# Variants of a minibinder against Alba

The target was the DNA/RNA-binding protein Alba from Thermoproteota.

Target sequence: MAVEENVVVIGKKPVTDYVLAAILLFNEGYDEVIIKGQGNNVSKAVDVYNALANRLQDGIELVDVKIDSVERGRRLVPVIEIKVRRKIV

Starting minibinder sequence: PPKLSPEEQLKRFEEGEARFAALMKEFYDHVENKIPSEKEKRETLVRFRNLEMWIASLLAEFKVSDPARRNDLVYEIEALLDFLAEAIQRLQ

Predicted complex (target, then binder):
Amino acid sequence: MAVEENVVVIGKKPVTDYVLAAILLFNEGYDEVIIKGQGNNVSKAVDVYNALANRLQDGIELVDVKIDSVERGRRLVPVIEIKVRRKIV
Amino acid sequence: PPKLSPEEQLKRFEEGEARFAALMKEFYDHVENKIPSEKEKRETLVRFRNLEMWIASLLAEFKVSDPARRNDLVYEIEALLDFLAEAIQRLQ
Repeated sequence: MAVEENVVVIGKKPVTDYVLAAILLFNEGYDEVIIKGQGNNVSKAVDVYNALANRLQDGIELVDVKIDSVERGRRLVPVIEIKVRRKIV
Repeated sequence: PPKLSPEEQLKRFEEGEARFAALMKEFYDHVENKIPSEKEKRETLVRFRNLEMWIASLLAEFKVSDPARRNDLVYEIEALLDFLAEAIQRLQ
């Protein structure tokens, strides 16, 4: 059964809040976390990933980056999904 | 969050260092003494590894940071220590 509980959806809170959310999900036992950003939050999703990667280095790995779009009215809104997996080093 | 004086930054940083050490000791004691399975011990250590590494890295960054960055770090460290304490309590 697919469960979306391992997704950090980026919004208005500071980058550090989303970093903490990702770390908490790893602490809860998820091996992979998805950082998802839409529209104005696409760049912020990258910021969250970079913050994780810069400090955790070889403790995580970038598994996949999904670039997509969704229709919102007559406009396409960009979407990014960044999949990060913890590693045991 | 309120701006801290450099002296208050250092005091709270040092309290954070001591709290981190105490929490990690509590965690490792629990893993060693209360978790009977070696597989479960290993899985528990893995679950906490990234949080431990993250806090340790912020503590290290404080030592080489200017007062503006130190101010942010103190609050960040304290928030992560609260999460760590809560996570350890749930384990027990």

All structures here were modelled, so every effect on binding should be read as a prediction, not a measurement.

## Mutant 1: E76->Y

The starting design served as the first template. In its helix 3, E76, which only grazed target T16, was changed to tyrosine.

The mutant came out behind in the prediction and was set aside. The model could not place it reliably on Alba, so there were no new contacts to interpret. A large aromatic ring may have been hard to accommodate beside T16.

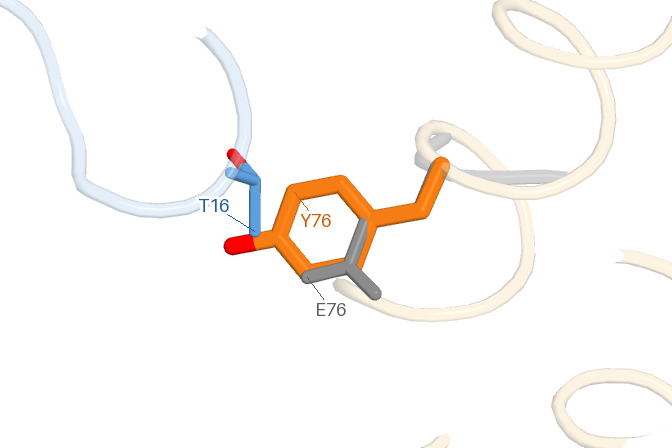
E76->Y near target T16, with the mutant laid onto the template's pose, the old side chain in gray, the new one in orange and the target in blue. Throughout, dashed lines are the polar contacts of just the one model drawn; only those that persist from model to model count as bonds in the text.

## Mutant 2: E61->W

Binder E61, in helix 2, formed a salt bridge with target R55. Tryptophan took its place.

This change was expected to reduce affinity, and the template kept E61. No dependable binding geometry emerged. Tryptophan can stack against arginine but cannot balance its positive charge, so loss of the salt bridge was a likely cause.

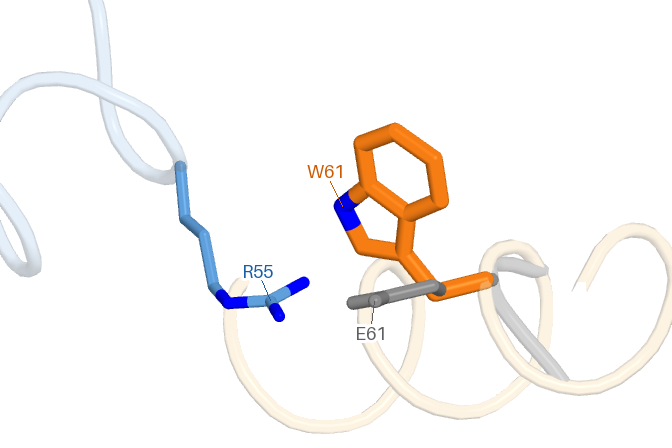
E61->W and target R55, with the mutant superimposed on the template's pose.

## Mutant 3: W54->Y

Tyrosine replaced W54 in binder helix 2, where the indole ring had rested against target V19, I23, A51, L52, R55 and L56.

By the model, the mutant was more likely to bind, and it became the template. Y54 kept the contacts with target V19, I23 and R55 and gave up those with A51, L52 and L56. The contacts alone did not explain the gain. Possibly the smaller ring sat more comfortably on this largely nonpolar patch while still covering V19 and I23.

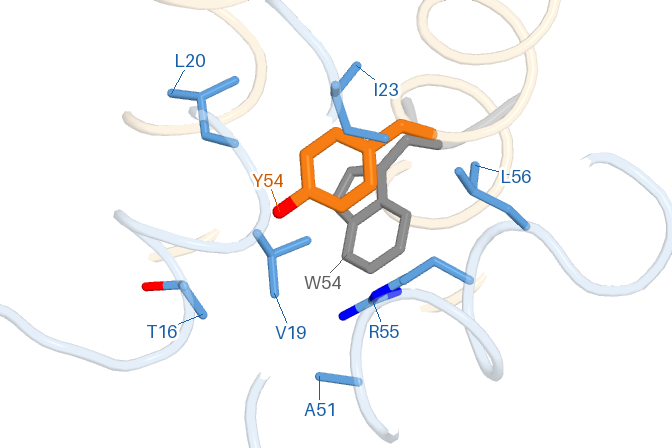
W54->Y among target V19, L20, I23, A51, R55 and L56.

## Mutant 4: S57->D

S57, in binder helix 2, made a hydrogen bond to target R55. It was changed to aspartate, placing a negative charge near the arginine.

The prediction put this mutant far behind the template, so S57 stayed. Its position on the target was uncertain. Although the opposite charges looked complementary, a carboxylate is larger than a hydroxyl and costlier to strip of water, and the site may have had room only for a small, neutral group.

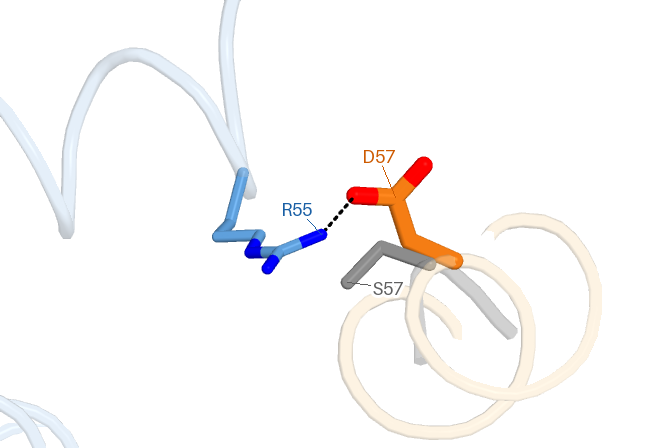
S57->D beside target R55.

## Mutant 5: F83->K

In binder helix 3, F83 lay against target L24. This mutant carried lysine there.

The change was expected to enhance affinity and joined Y54 in the template. K83 still touched L24, so no new partner accounted for the result. One plausible reading was that the position was partly exposed: the methylene groups of lysine could cover the leucine while its charged tip stayed in water.

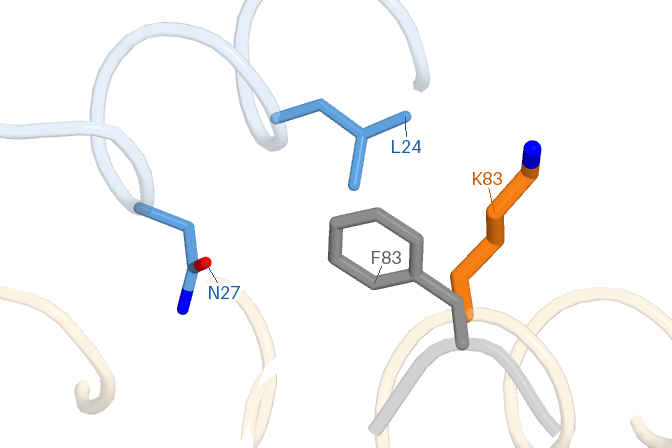
F83->K with target L24 and N27.

## Mutant 6: S57->Y

Binder S57, still hydrogen-bonded to target R55, was changed to tyrosine, which carries its hydroxyl on an aromatic ring.

The model rated the mutant much less likely to bind, and it was dropped. No well-defined complex was obtained. The ring probably crowded the target and held the hydroxyl too far out to reproduce the serine's bond. Together with the aspartate result, this suggested a tight size limit at position 57.

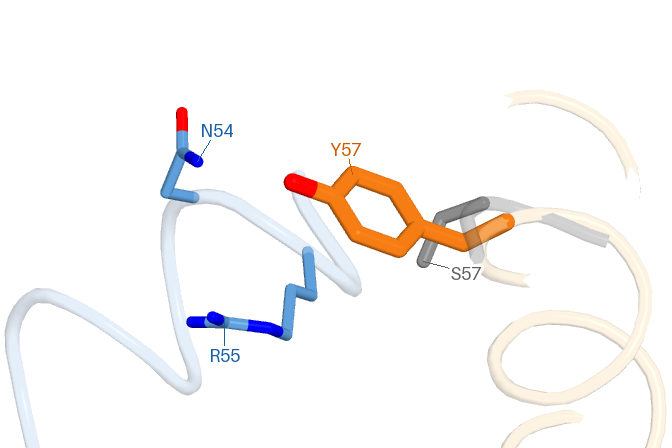
S57->Y next to target N54 and R55.

## Mutant 7: N50->W

N50, in binder helix 2, was in contact with target L56. It was exchanged for tryptophan.

Predicted affinity fell, and the template retained N50. W50 kept the L56 contact, reached target G59, R86 and K87, and made a hydrogen bond to the backbone of G59. This wider footprint did not explain the decline. Fitting the ring may have strained the interface or shielded polar groups from water, at a cost greater than the added contacts repaid.

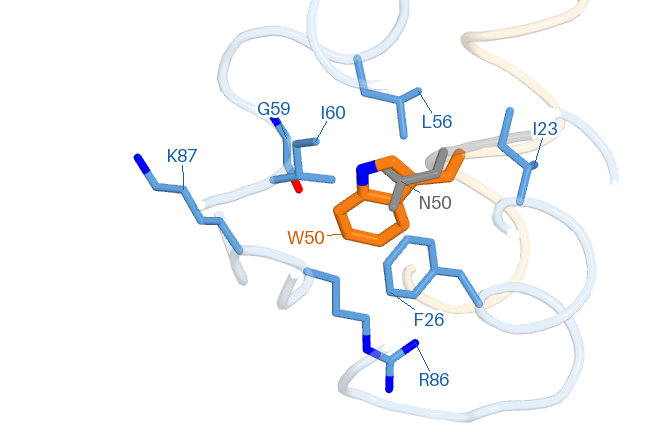
N50->W amid target F26, L56, G59, R86 and K87.

## Mutant 8: E61->Q

Glutamine, similar to glutamate in size and shape but uncharged, replaced binder E61, the salt-bridge partner of target R55.

The mutant finished far behind in the prediction and was not kept. The model found no trustworthy placement for it. Because the shape had hardly changed, the result pointed to the negative charge as the important feature. Tryptophan had removed the same charge and had also lowered predicted affinity.

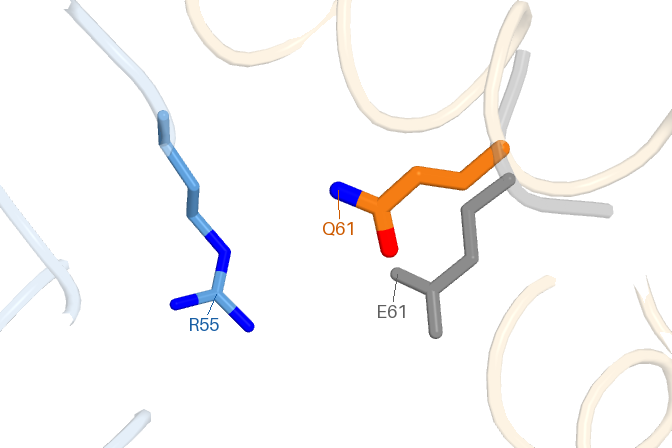
E61->Q facing target R55.

## Mutant 9: F48->P

F48, in binder helix 2, made only glancing contact with target N27. It was changed to proline.

Binding was less likely by the model, and F48 remained. P48 also just brushed N27. Elsewhere, the backbone of binder V46 gained a hydrogen bond to target R86 and binder N50 met target F26, while binder Y54 lost contact with target V19. Proline lacks the backbone NH that a helix uses, and either this or the missing ring may have shifted helix 2.

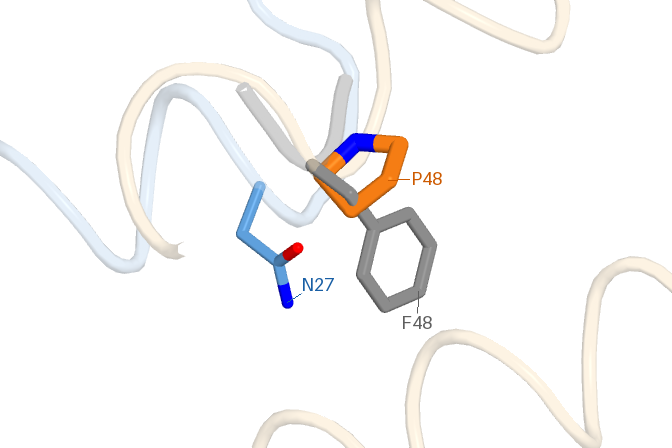
F48->P alongside target N27.

## Mutant 10: F48->T

The same binder residue, F48, with its light touch on target N27, was next changed to threonine.

This was expected to reduce affinity sharply, and the template was left alone. T48 remained at the fringe of N27, and binder R47 gained a packing contact with that target residue. These small differences did not account for so large a drop. Proline and threonine both removed the ring and are both poor helix formers, so F48 may have mattered mainly to the binder's own structure.

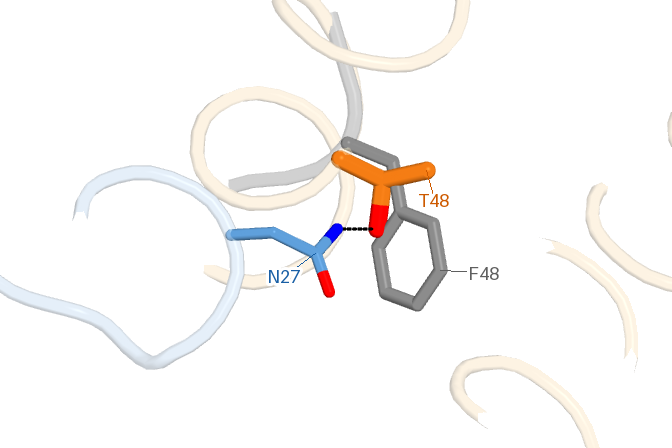
F48->T near target N27.

## Mutant 11: L58->S

Binder L58, in helix 2, leaned against target R55. Serine was substituted for it.

The modelled chance of binding fell steeply, so leucine was retained. The mutant had no clear docking position. Leucine probably supported the hydrocarbon portion of the arginine side chain, something a short, polar residue could not do.

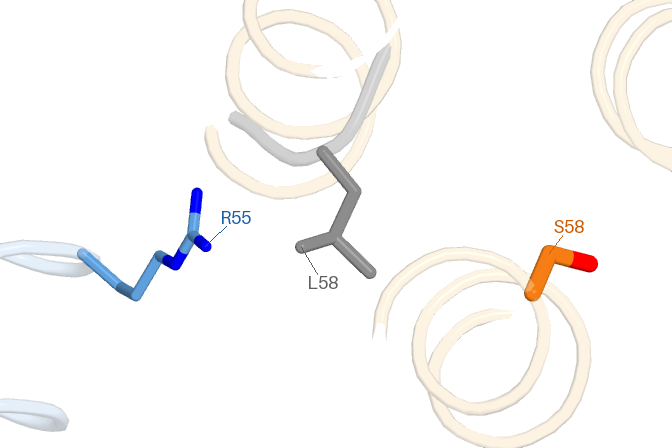
L58->S and target R55, with the mutant overlaid on the template's pose.

## Mutant 12: L80->A

L80, in binder helix 3, sat against target L20. It was shortened to alanine.

The mutant came out far ahead in the prediction and became the template, now carrying Y54, K83 and A80. A80 itself scarcely reached L20, but binder Y54 now contacted that target residue, and binder E76 settled against target T16. The leucine had probably acted as a spacer. Trimming it to a small, helix-friendly residue appeared to let the neighbouring side chains meet the target more closely.

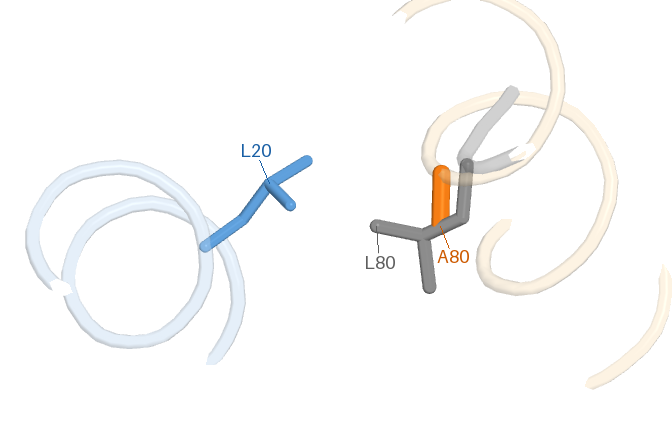
L80->A opposite target L20.

## Mutant 13: L58->D

On the new template, binder L58 still lay along target R55. It was changed to aspartate.

A large loss of affinity was predicted, and the change was discarded. The model could not settle on a bound arrangement. As at position 57, adding an acid near R55 brought no predicted benefit. Serine and aspartate had both removed nonpolar bulk, which was probably needed against the arginine or between the binder's own helices.

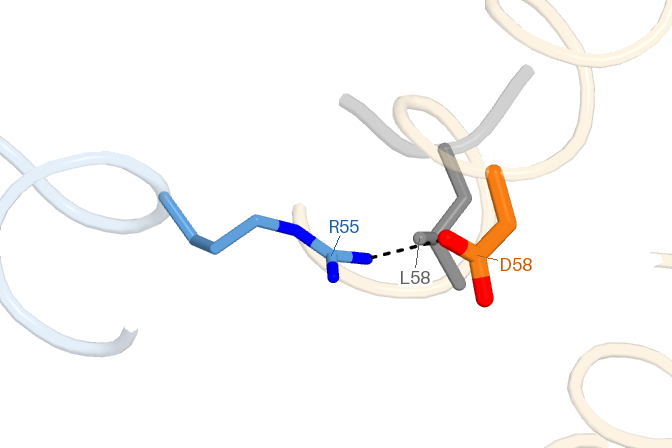
L58->D beside target R55.

## Mutant 14: V46->Q

V46, in binder helix 2, touched target R86 and I88, near the end of the Alba chain. Glutamine replaced it.

The mutant was about level with the template in the prediction, and V46 was kept. Q46 held on to I88, lost R86 and reached target V89, making a hydrogen bond to its backbone. The gains and losses may have cancelled, particularly as a hydrogen bond to an exposed chain end competes with water.

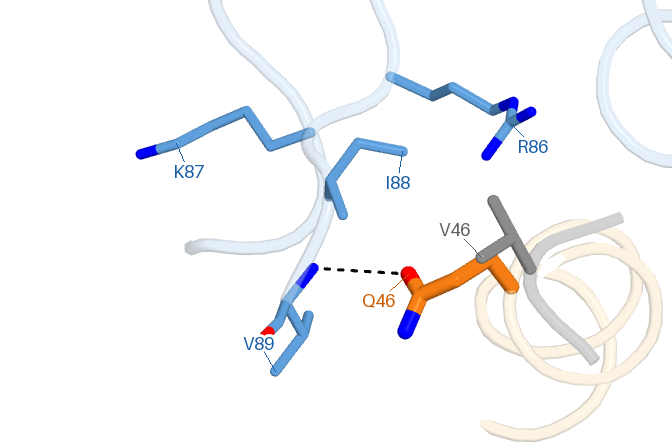
V46->Q with target R86, K87, I88 and V89.

## Mutant 15: E76->Q

Binder E76 had rested against target T16 since A80 entered the template. It was changed to glutamine.

Expected affinity was essentially unchanged, so the template kept glutamate. Q76 made the same contact with T16. In contrast to position 61, charge seemed to matter little here. Size may have counted for more, given the tyrosine result, although that mutant was made on an earlier template.

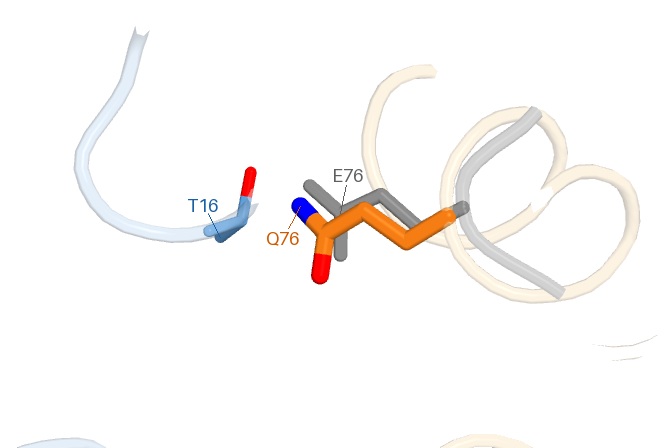
E76->Q next to target T16.

## Mutant 16: L51->R

Arginine replaced L51 in binder helix 2, where the leucine had made a hydrophobic contact with target I23.

By the model, this mutant was far less likely to bind, and L51 stayed. Its orientation on Alba was unresolved. A long, charged side chain was probably a poor match for I23, since burying it there would take away its water without supplying polar partners in return.

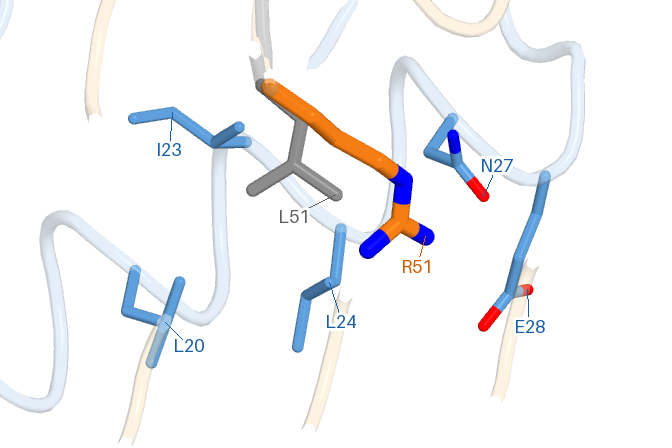
L51->R among target L20, I23, L24, N27 and E28, with the mutant laid onto the template's pose.

## Mutant 17: R42->G

R42, in binder helix 2, had no persistent contact with Alba. It was changed to glycine.

The prediction showed no appreciable difference, and the change was not carried forward. G42 likewise made no lasting contact. The position seemed to lie outside the working interface, and any flexibility that glycine added had no evident effect.

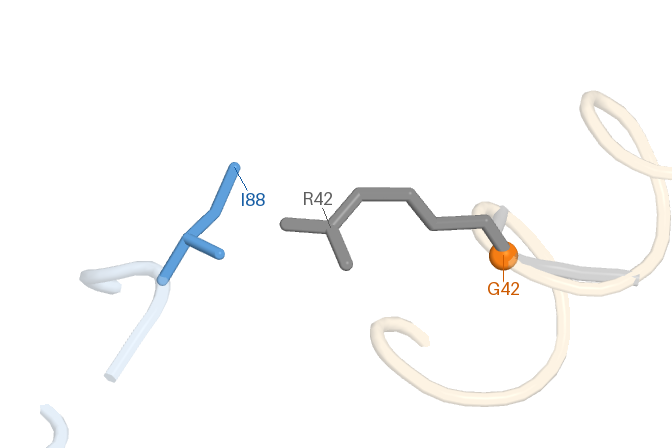
R42->G shown with target I88.

## The final template: W54->Y/F83->K/L80->A

The best design overall was mutant 12, which carried W54->Y/F83->K/L80->A. It came out far ahead of the starting design in the prediction, and its interface was modelled with confidence.

Final sequence: PPKLSPEEQLKRFEEGEARFAALMKEFYDHVENKIPSEKEKRETLVRFRNLEMYIASLLAEFKVSDPARRNDLVYEIEAALDKLAEAIQRLQ

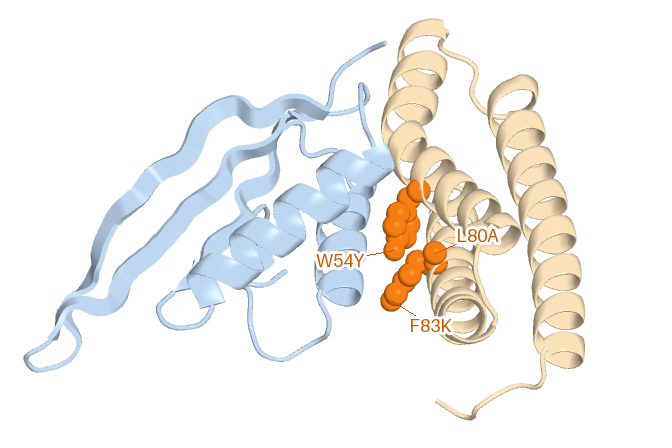
The whole final complex, with Alba in pale blue, the binder in pale orange and the side chains of W54->Y/F83->K/L80->A as orange spheres.

## What the predictions favored against Alba

Binder helix 2 carried most of the modelled interface, and the positions around target R55 were especially sensitive. The predictions favored a small hydrogen-bonding serine at binder position 57, a nonpolar leucine at 58 and a negatively charged glutamate at 61. Every replacement tried at these positions was expected to reduce affinity.

On the hydrophobic patch of target V19, L20, I23 and L24, fit appeared to matter more than bulk. The model preferred binder leucine to arginine at 51, tyrosine to tryptophan at 54, lysine to phenylalanine at 83 and, by a wide margin, alanine to leucine at 80.

Around these sites, binder N50 and M53 contacted target L56, and binder R47 hydrogen-bonded to target N27, although R47 and M53 were never varied. Binder F48 was favored despite its light contact, perhaps for structural reasons. Glutamine at 46 or 76 and glycine at 42 were tolerated without predicted gain.

The predictions argued against removing the binder's charge at 61, placing aspartate at 57, putting polar or charged residues at 51 or 58, using proline or threonine at 48, and adding large aromatic rings at 50, 57 or 76.